# Designing a Nanobody Against an Iron-Sulfur Cluster Assembly Accessory Protein

The starting design is a nanobody (VHH): QVQLQESGGGSVQAGGSLTLSCAASGYTFRLYHMGWFRQAPGKENEGVAAIWGLSGTTTYADSVKGRFTISRDNAKDTVYLRMNSLKPEDTAIYYCASRNALNYRPGEYLYWGQGTQVTVSS

Its target is an iron-sulfur cluster assembly accessory protein from a Nitrospirota bacterium: MLKISEVAAEKAKEILKAEGKEGWGLRIFIHGSGCCGPSYGMDIDEKAAEGDQTVETNGLKVFCDSEAFASLTDKEMDFIKTEQGEGFVINNVGGTAPSCGSGCSGCED

Predicted structure:
């Protein structure tokens, strides 16, 4: 099951409110595959589609299809700020994420 | 499918101004960070400016601070780069790029436009 930090959940609810879609949820999906594992993306949806798994935490609903849900079982979503901007990230449980740009440990190239 | 299309490039004299536009489609625009990059002949790609989706947080390369302004219009799914006080050194192909707010590799831009030429003559 995907873990979602309190900060990430609050930021996601902020986005839904700004879109005028309070009460909607986030959809997390697999965008593609890379050498460091799946690439994830997010969008917003009003409700779960047929066959979706739904996670609710901190007042945030999250929808994923069964493939994405299984892939996220050992992951956590957080919200970070960097000098390049702000963003959501998905890390392995335990907080050890590879650096972007120069490649993932053990899977580069 | 996600598409990014730049426009607004052209030729201008030094000290002049241009505004670039990048129209996005195929995704929920507010959920994407947007950035402008440029590549001058014989040089590597350089980040110019970036803007966060809903917060509107902006960052700029030191070489353009105070002269360039990035903005976005979430109702039109468009990001802009207003370039003032242009210098010959600003001559480059300018690219619009985006990345999803949920990105396993922070800083990586996944979608790119085809570029628009900006030429600044002295």
């Amino acid at each position: 099951m995907l873990k979602i930090s309190e900060v990430a959940a609050e930021k996601a609810k902020e986005i839904l409110k700004a879109e005028g879609k309070e009460g909607w949820g986030l959809r997390i999906f697999i965008h593609g595959s890379g050498c460091c594992g799946p690439s994830y993306g997010m969008d917003i949806d009003e409700k779960a589609a047929e066959g979706d798994q739904t996670v609710e935490t901190n007042g945030l609903k999250v929808f994923c299809d069964s493939e994405a849900f299984a892939s996220l079982t050992d992951k956590e979503m957080d919200f970070i700020k960097t000098e390049q901007g702000e963003g959501f990230v998905i890390n392995n449980v335990g907080g050890t994420a590879p650096s972007c740009g120069s490649g993932c440990s053990g899977c580069e190239d | 499918q996600v598409q990014l299309q730049e426009s607004g490039g052209g030729s201008v004299q030094a000290g002049g101004s241009l505004t670039l536009s990048c129209a996005a489609s195929g995704y929920t625009f507010r959920l994407y960070h947007m950035g402008w990059f440029r590549q001058a002949p014989g040089k590597e790609n350089e980040g110019v400016a970036a803007i966060w989706g809903l917060s509107g947080t902006t960052t700029y390369a030191d070489s353009v601070k105070g002269r360039f302004t990035i903005s976005r219009d979430n109702a039109k799914d468009t990001v802009y780069l207003r370039m003032n006080s242009l210098k010959p050194e600003d001559t480059a192909i300018y690219y619009c790029a985006s990345r999803n707010a949920l990105n396993y590799r922070p800083g990586e831009y996944l979608y790119w436009g085809q570029g628009t030429q900006v030429t600044v003559s002295s």

All structures and outcomes here are computed, not measured. Numbering runs sequentially along each chain, without an antibody scheme.

The binder's CDR3 lies against the target's strands, with Leu102 among target Ile28, Tyr40, Gly41, Met42, Met77, Phe88 and Ile90. CDR1 reaches a target helix carrying Ile15 and Glu19, while CDR2 meets target Ile15 and Glu86.

Every substitution is in the binder. Each mutant is made from, and compared with, the best design so far, called the template.

## Thr28→Gly/Tyr104→Gln

Q: Binder Thr28 hydrogen-bonds to target Asp43, while Tyr104 has no lasting contact. How do glycine and glutamine fare in their places?

A: The mutant ranks lower. No reliable pose emerges, so contacts cannot explain why, though glycine lacks threonine's hydrogen-bonding hydroxyl.

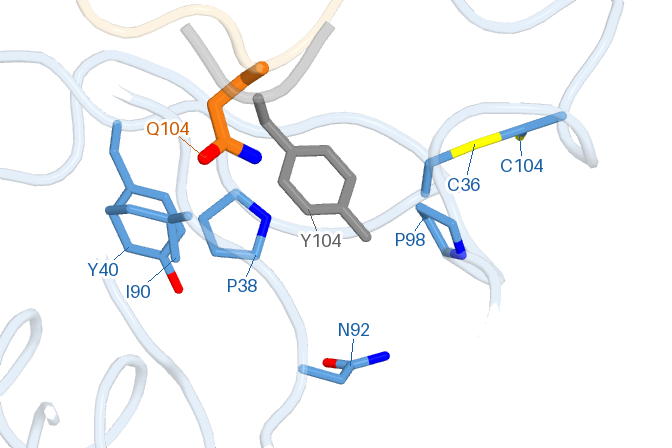
Tyr104→Gln, with the old side chain gray, the new one orange, and target residues including Cys36, Tyr40 and Ile90 blue. Throughout, dashed lines are the polar contacts of just the one model drawn; the text counts only contacts that most of the models share.

## Ser55→Asn/Ala101→Val

Q: Binder Ser55 grazes target Glu86, and Ala101 shares a backbone hydrogen bond with target Phe88. What follows from enlarging both?

A: This mutant is predicted to bind better and becomes the template. Asn55 rests against target Glu86, and Val101 against target Met42. Extra nonpolar burial may help, but neither substitution is tested alone here.

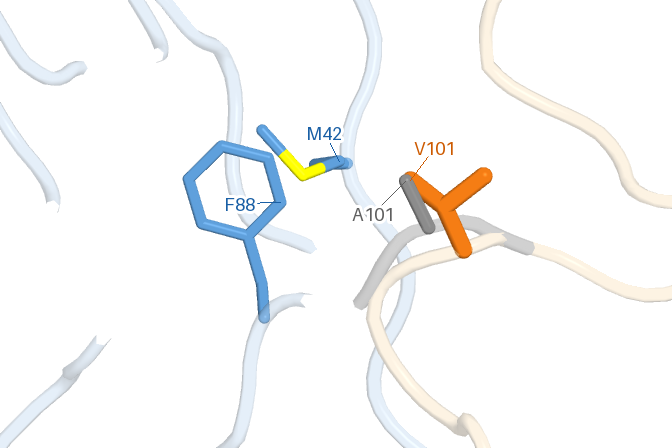
Ala101→Val beside target Met42 and Phe88.

## Thr28→Val/Leu102→Lys

Q: Binder Thr28 touches target Glu19 and bonds to Asp43, while Leu102 occupies the target's nonpolar patch around Met42 and Phe88. What do valine and lysine do?

A: The mutant ranks far lower and cannot be placed with confidence. Burying lysine's charge is a likely cost, and valine also removes a hydroxyl.

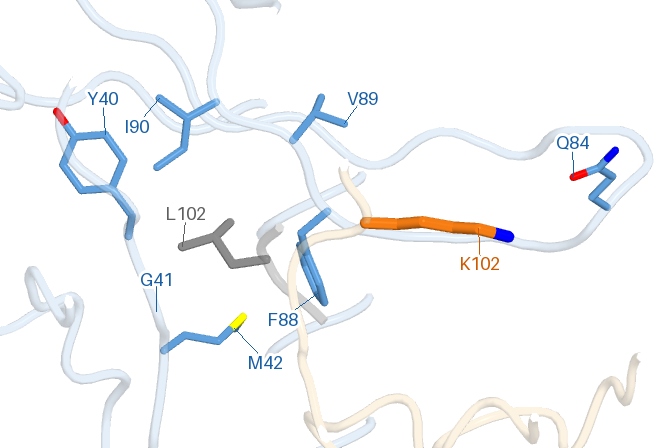
Leu102→Lys, laid onto the earlier design's pose, among target Tyr40, Met42, Phe88 and Ile90.

## Asn55→Ser/Arg99→Met

Q: Binder Asn55 leans on target Glu86, and Arg99 in CDR3 has no regular partner. Do serine and methionine change the prediction?

A: The two designs rank about level, so the template stays. Ser55 still meets target Glu86, adding a backbone hydrogen bond, and Met99 remains unengaged. Asparagine seems dispensable at position 55.

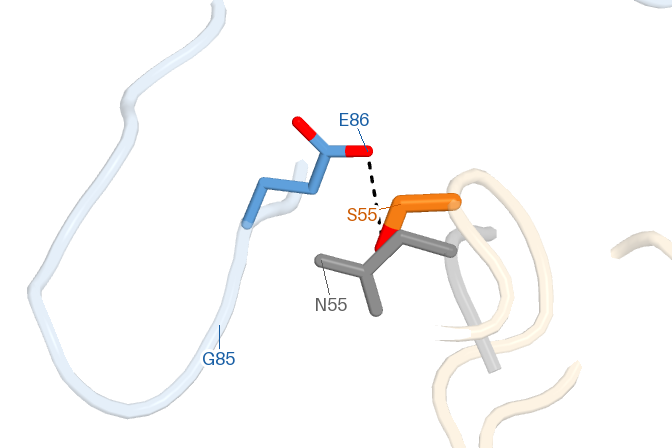
Asn55→Ser near target Gly85 and Glu86.

## Arg30→Ser/Asn100→Leu/Tyr111→Phe

Q: Binder Arg30 forms a salt bridge with target Glu19, Asn100 hydrogen-bonds to the target's Met42 backbone, and Tyr111 brushes target His31. What if all three change?

A: Predicted binding is much worse, with no dependable pose. Serine cannot form the salt bridge and leucine's side chain cannot hydrogen-bond, so either loss could contribute.

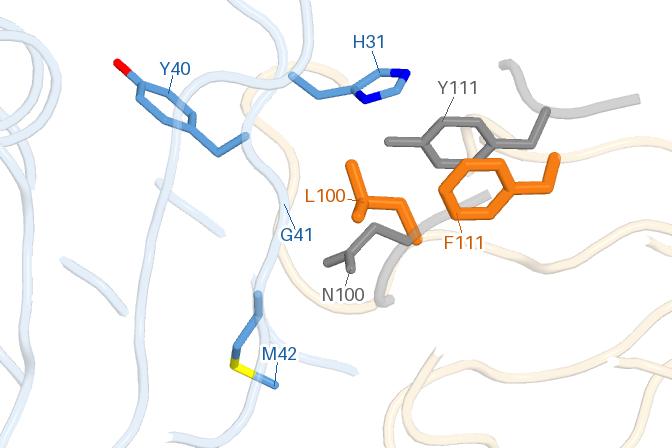
Asn100→Leu/Tyr111→Phe with target His31, Tyr40, Gly41 and Met42.

## Asn100→Tyr/Leu102→Tyr/Asn103→Leu

Q: Binder Asn100 and Asn103 bond to the target backbone at Met42 and Tyr40, flanking Leu102 in the nonpolar patch. How does this rewritten CDR3 compare?

A: It comes out far behind in the prediction, and its placement is uncertain. Two aromatic rings may crowd the target's strands, and both backbone-binding amides are gone.

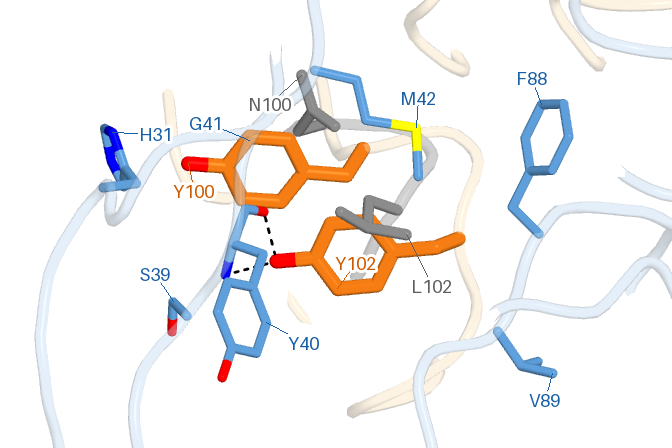
Asn100→Tyr/Leu102→Tyr near target Tyr40, Gly41, Met42 and Phe88.

## Trp52→Gln/Gly107→Phe

Q: Binder Trp52 covers target Gln84, Gly85 and Glu86, while Gly107 makes no stable contact. What happens when CDR2 loses an aromatic side chain and CDR3 gains one?

A: Expected affinity hardly changes, and the template is kept. Gln52 hydrogen-bonds to the target's Glu86 backbone and Phe107 meets target Gln84, perhaps offsetting the lost packing.

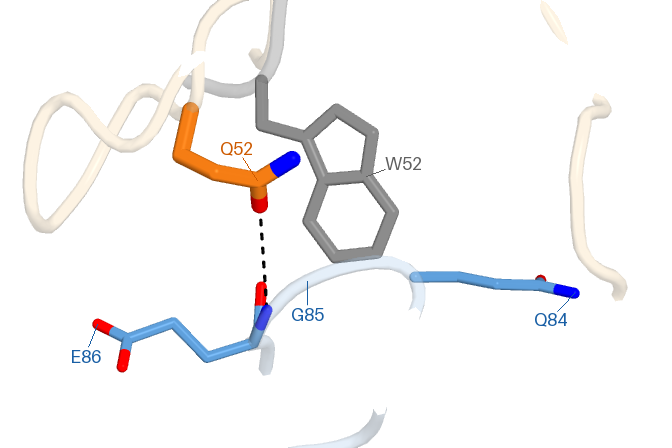
Trp52→Gln beside target Gln84, Gly85 and Glu86.

## Leu31→Met/Asn100→Met

Q: Binder Leu31 nestles among target Ile15, Met42, Asp43 and Ile44. Asn100 sits on target Gly41 and bonds to the neighboring backbone. How do two methionines fare?

A: They are expected to reduce affinity sharply, and no trustworthy pose results. Losing the Asn100 amide is again a plausible cause, though Met31 may contribute.

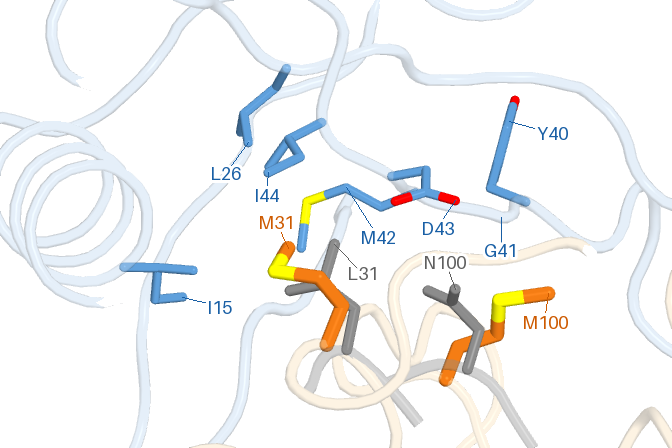
Leu31→Met/Asn100→Met among target Ile15, Gly41, Met42 and Ile44.

## Leu31→Ile/Arg105→Trp

Q: Binder Leu31 spans the target's helix and strand, while Arg105 only skims target Cys36. What do isoleucine and tryptophan bring?

A: The mutant is predicted to bind worse. Trp105 gains target Ile80 and Val89, but Ile31 no longer reaches target Ile44. Branching closer to the backbone may fit position 31 less well.

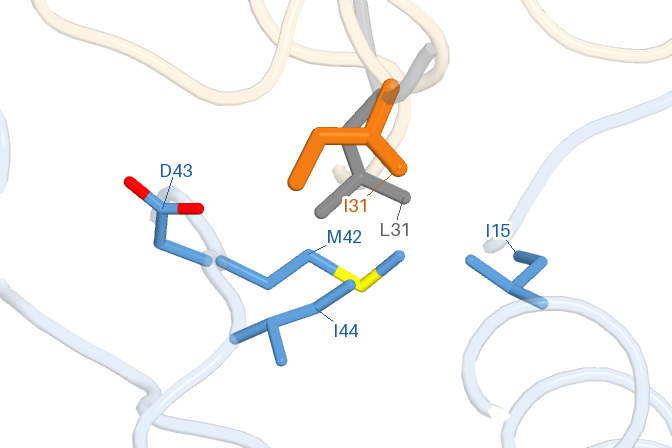
Leu31→Ile with target Ile15, Met42, Asp43 and Ile44.

## Arg30→Gly/Tyr32→Asn

Q: In the binder's CDR1, Arg30 pairs with target Glu19 and Tyr32 lightly touches target Phe29. What comes of shrinking both?

A: This pair ranks far lower and yields no convincing pose. The missing salt bridge is a likely cause, and glycine may also loosen the loop.

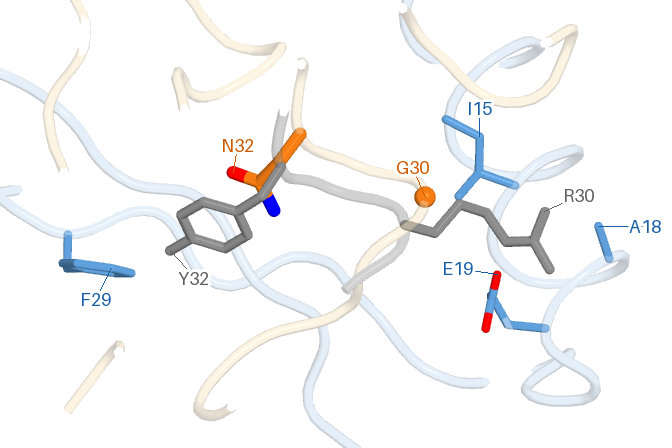
Arg30→Gly/Tyr32→Asn near target Ile15, Ala18, Glu19 and Phe29.

## Trp52→Tyr/Tyr104→Ile

Q: Binder Trp52 lies along target Gln84 to Glu86, and in this template Tyr104 rests on target Ile80 and Val89. How do tyrosine and isoleucine compare?

A: The prediction is roughly a tie, leaving the template in place. Tyr52 just grazes target Gln84, and Ile104 keeps only target Val89. These sparser contacts do not explain the tie.

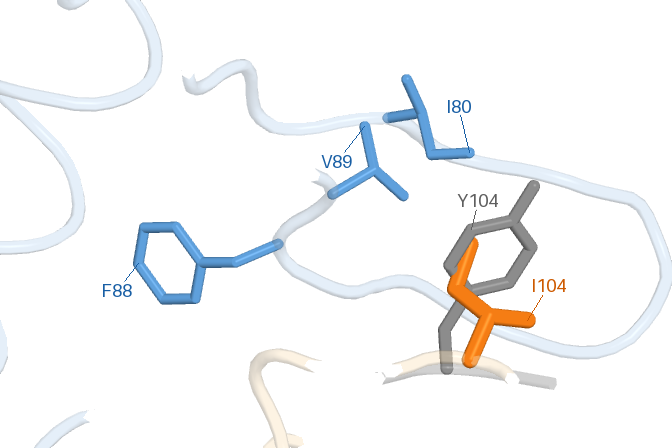
Tyr104→Ile beside target Ile80, Phe88 and Val89.

## Trp52→Asn/Tyr104→Leu

Q: With binder Trp52 still on target Gln84 to Glu86, and Tyr104 on target Ile80 and Val89, what about asparagine and leucine?

A: The mutant comes out ahead in the prediction and is the new template. Asn52 lies against target Gly85 and Glu86, hydrogen-bonding to the latter's backbone. Leu104 contacts target Ile80, Gly87 and Val89. Together, the smaller side chains may fit these strands more closely.

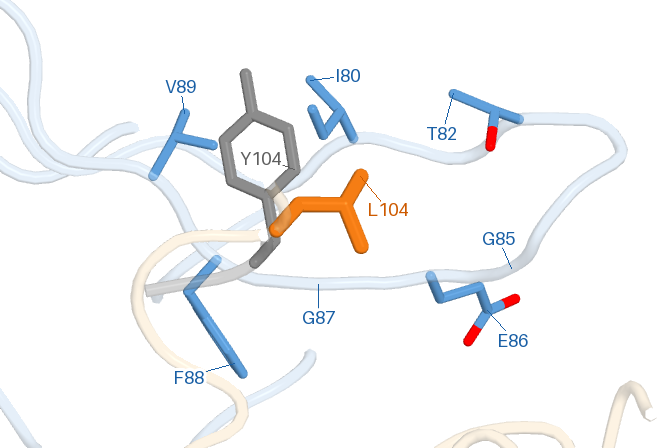
Tyr104→Leu with target Ile80, Gly87 and Val89.

## Arg30→Leu/Leu31→Ile/Asn52→Glu

Q: Binder Arg30 pairs with target Glu19, Leu31 reaches target Ile15 and Ile44, and Asn52 bonds to target Glu86. What is the effect of replacing all three?

A: A large drop in affinity is predicted. Leu30 touches target Glu19 without a salt bridge, and Ile31 again loses target Ile44. Glu52 keeps the backbone bond but may be repelled by target Glu86's like charge.

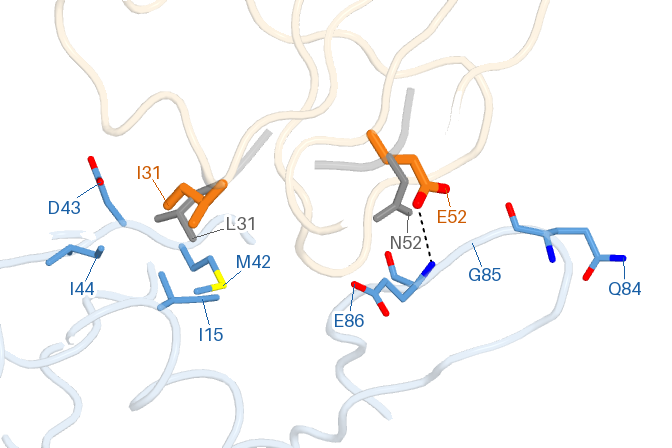
Leu31→Ile/Asn52→Glu with target Ile15, Met42, Ile44 and Glu86.

## Gly53→Ala/Leu102→Met/Leu110→Trp

Q: Binder Gly53 has no consistent contact, Leu102 sits in the nonpolar patch, and Leu110 touches target His31. How do alanine, methionine and tryptophan fare?

A: They are expected to enhance affinity, and all three enter the template. Met102 gains target Ile28 while giving up Val89, and Trp110 spreads over target Phe29, His31 and Gly41. Ala53 stays unengaged. A flexible chain and a broad ring plausibly improve packing, though their shares are unknown.

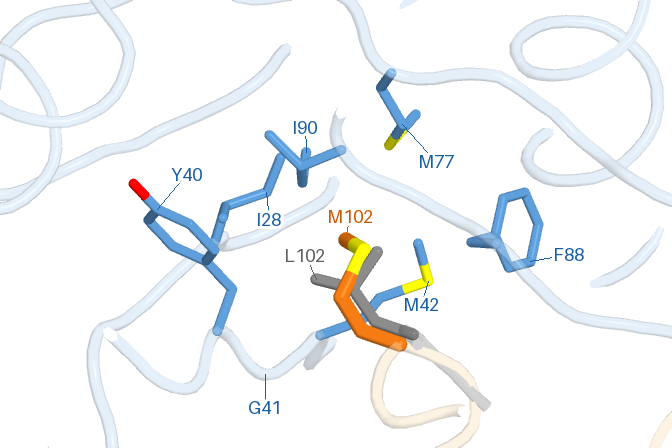
Leu102→Met among target Ile28, Tyr40, Met42, Met77, Phe88 and Ile90.

## Gly56→Asp/Trp110→Tyr

Q: Binder Gly56 in CDR2 lacks a steady partner, while Trp110 covers target Phe29, His31 and Gly41. What do aspartate and tyrosine do?

A: The mutant ranks much lower. Tyr110 touches target His31 and bonds to its backbone, but loses the other two contacts. Reduced coverage may matter, and Asp56, though making no lasting contact, could strain its loop.

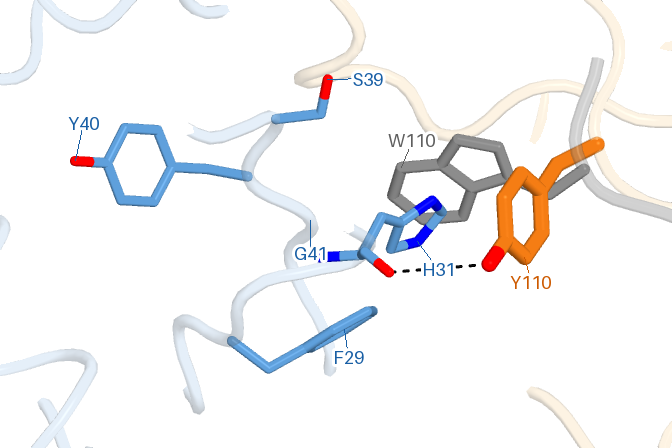
Trp110→Tyr beside target Phe29, His31 and Gly41.

## His33→Asn/Asn100→Ser/Trp110→Tyr

Q: Binder His33 brushes target Glu86, Asn100 bonds to the target's Met42 backbone, and Trp110 spans target Phe29, His31 and Gly41. What if each gets smaller?

A: This mutant falls behind in the prediction. Asn33 has no stable contact, Ser100 only skims the target, and Tyr110 again holds just target His31. The narrower ring is a suspect shared with the previous mutant.

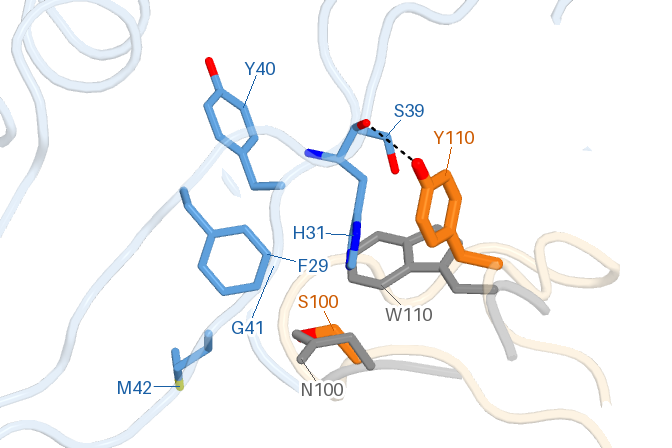
Asn100→Ser/Trp110→Tyr near target Phe29, His31, Gly41 and Met42.

## Arg99→Thr/Asn100→Ser

Q: Binder Arg99 has no persistent contact, whereas Asn100 engages target Gly41 and Met42. How does a pair of small hydroxyl side chains compare?

A: Predicted binding is about the same, so the template stands. Thr99 is unengaged and Ser100 grazes the strand, while binder Tyr32 now bonds to the target's Met42 backbone. Serine may leave room for this compensation where bulkier residues do not.

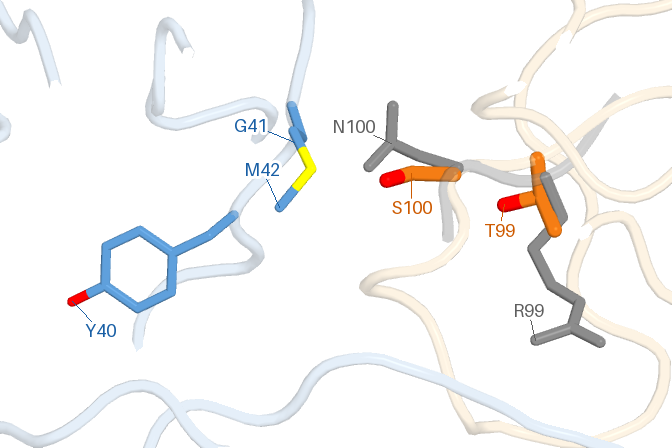
Arg99→Thr/Asn100→Ser with target Tyr40, Gly41 and Met42.

## Arg30→Asn/Gly107→Met

Q: Binder Arg30 lies on target Ala18 and pairs with Glu19, while Gly107 just reaches target Asp109. What follows from asparagine and methionine?

A: The pair is expected to reduce affinity. Asn30 hydrogen-bonds to target Glu19, and Met107 finds no regular partner. A neutral hydrogen bond seems an incomplete substitute for the salt bridge.

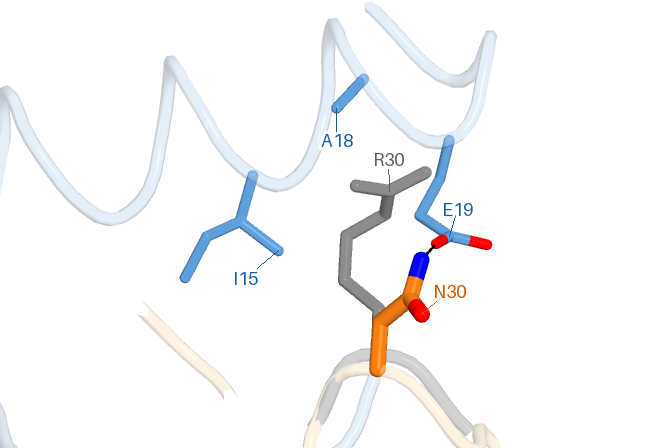
Arg30→Asn beside target Ile15, Ala18 and Glu19.

## Arg30→Tyr/Asn55→Pro

Q: Binder Arg30 and Asn55 meet target Glu19 and Glu86, respectively. How do tyrosine and proline fare there?

A: The mutant is predicted to bind far worse. Tyr30 rests on target Ile15 and Glu19 without a salt bridge, and binder Leu31 loses target Ile15 and Ile44, suggesting that the ring displaces it. Pro55 keeps target Glu86 but may distort CDR2.

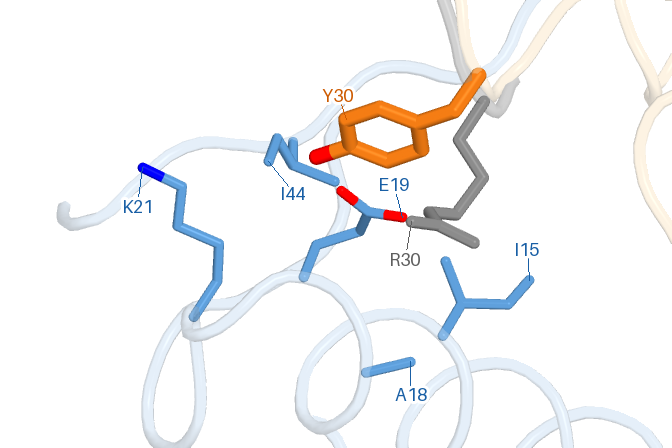
Arg30→Tyr with target Ile15, Ala18, Glu19 and Ile44.

## The final design and what the target wants

The best design overall is: QVQLQESGGGSVQAGGSLTLSCAASGYTFRLYHMGWFRQAPGKENEGVAAINALNGTTTYADSVKGRFTISRDNAKDTVYLRMNSLKPEDTAIYYCASRNVMNLRPGEYWYWGQGTQVTVSS

It carries Trp52→Asn/Gly53→Ala/Ser55→Asn/Ala101→Val/Leu102→Met/Tyr104→Leu/Leu110→Trp, ranks far higher than the start, and has a confidently modelled interface.

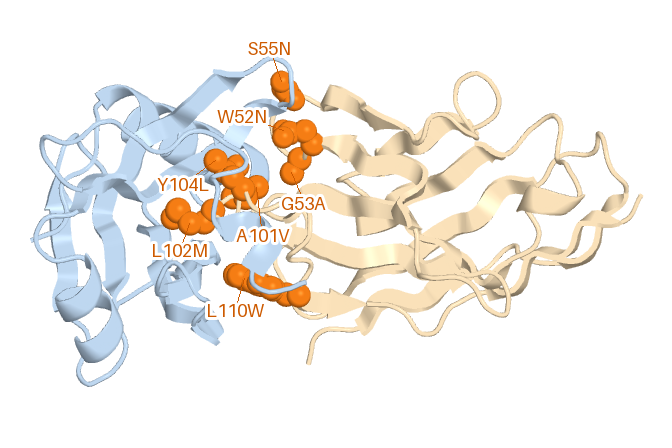
The final complex, with the target pale blue, the binder pale orange, and side chains that differ from the start as orange spheres.

The predictions favor nonpolar CDR3 side chains against the target's strands: Val101 on target Met42 and Phe88, Met102 reaching target Ile28 and Met77, Leu104 on target Ile80 and Val89, and a broad Trp110 over target Phe29 and His31. Small polar residues suit the target's backbone, with asparagine at binder positions 52 and 100, although 52 is fairly tolerant and serine can serve at 100. At the helix, the predictions favor binder Arg30 paired with target Glu19, and Leu31 between target Ile15 and Ile44.

They disfavor replacing binder Arg30 or Leu31, adding bulk at 100, placing lysine or tyrosine at 102, narrowing Trp110 to tyrosine, and possibly adding acidic residues to CDR2. Because every mutant combines substitutions, these preferences for single positions remain inferences.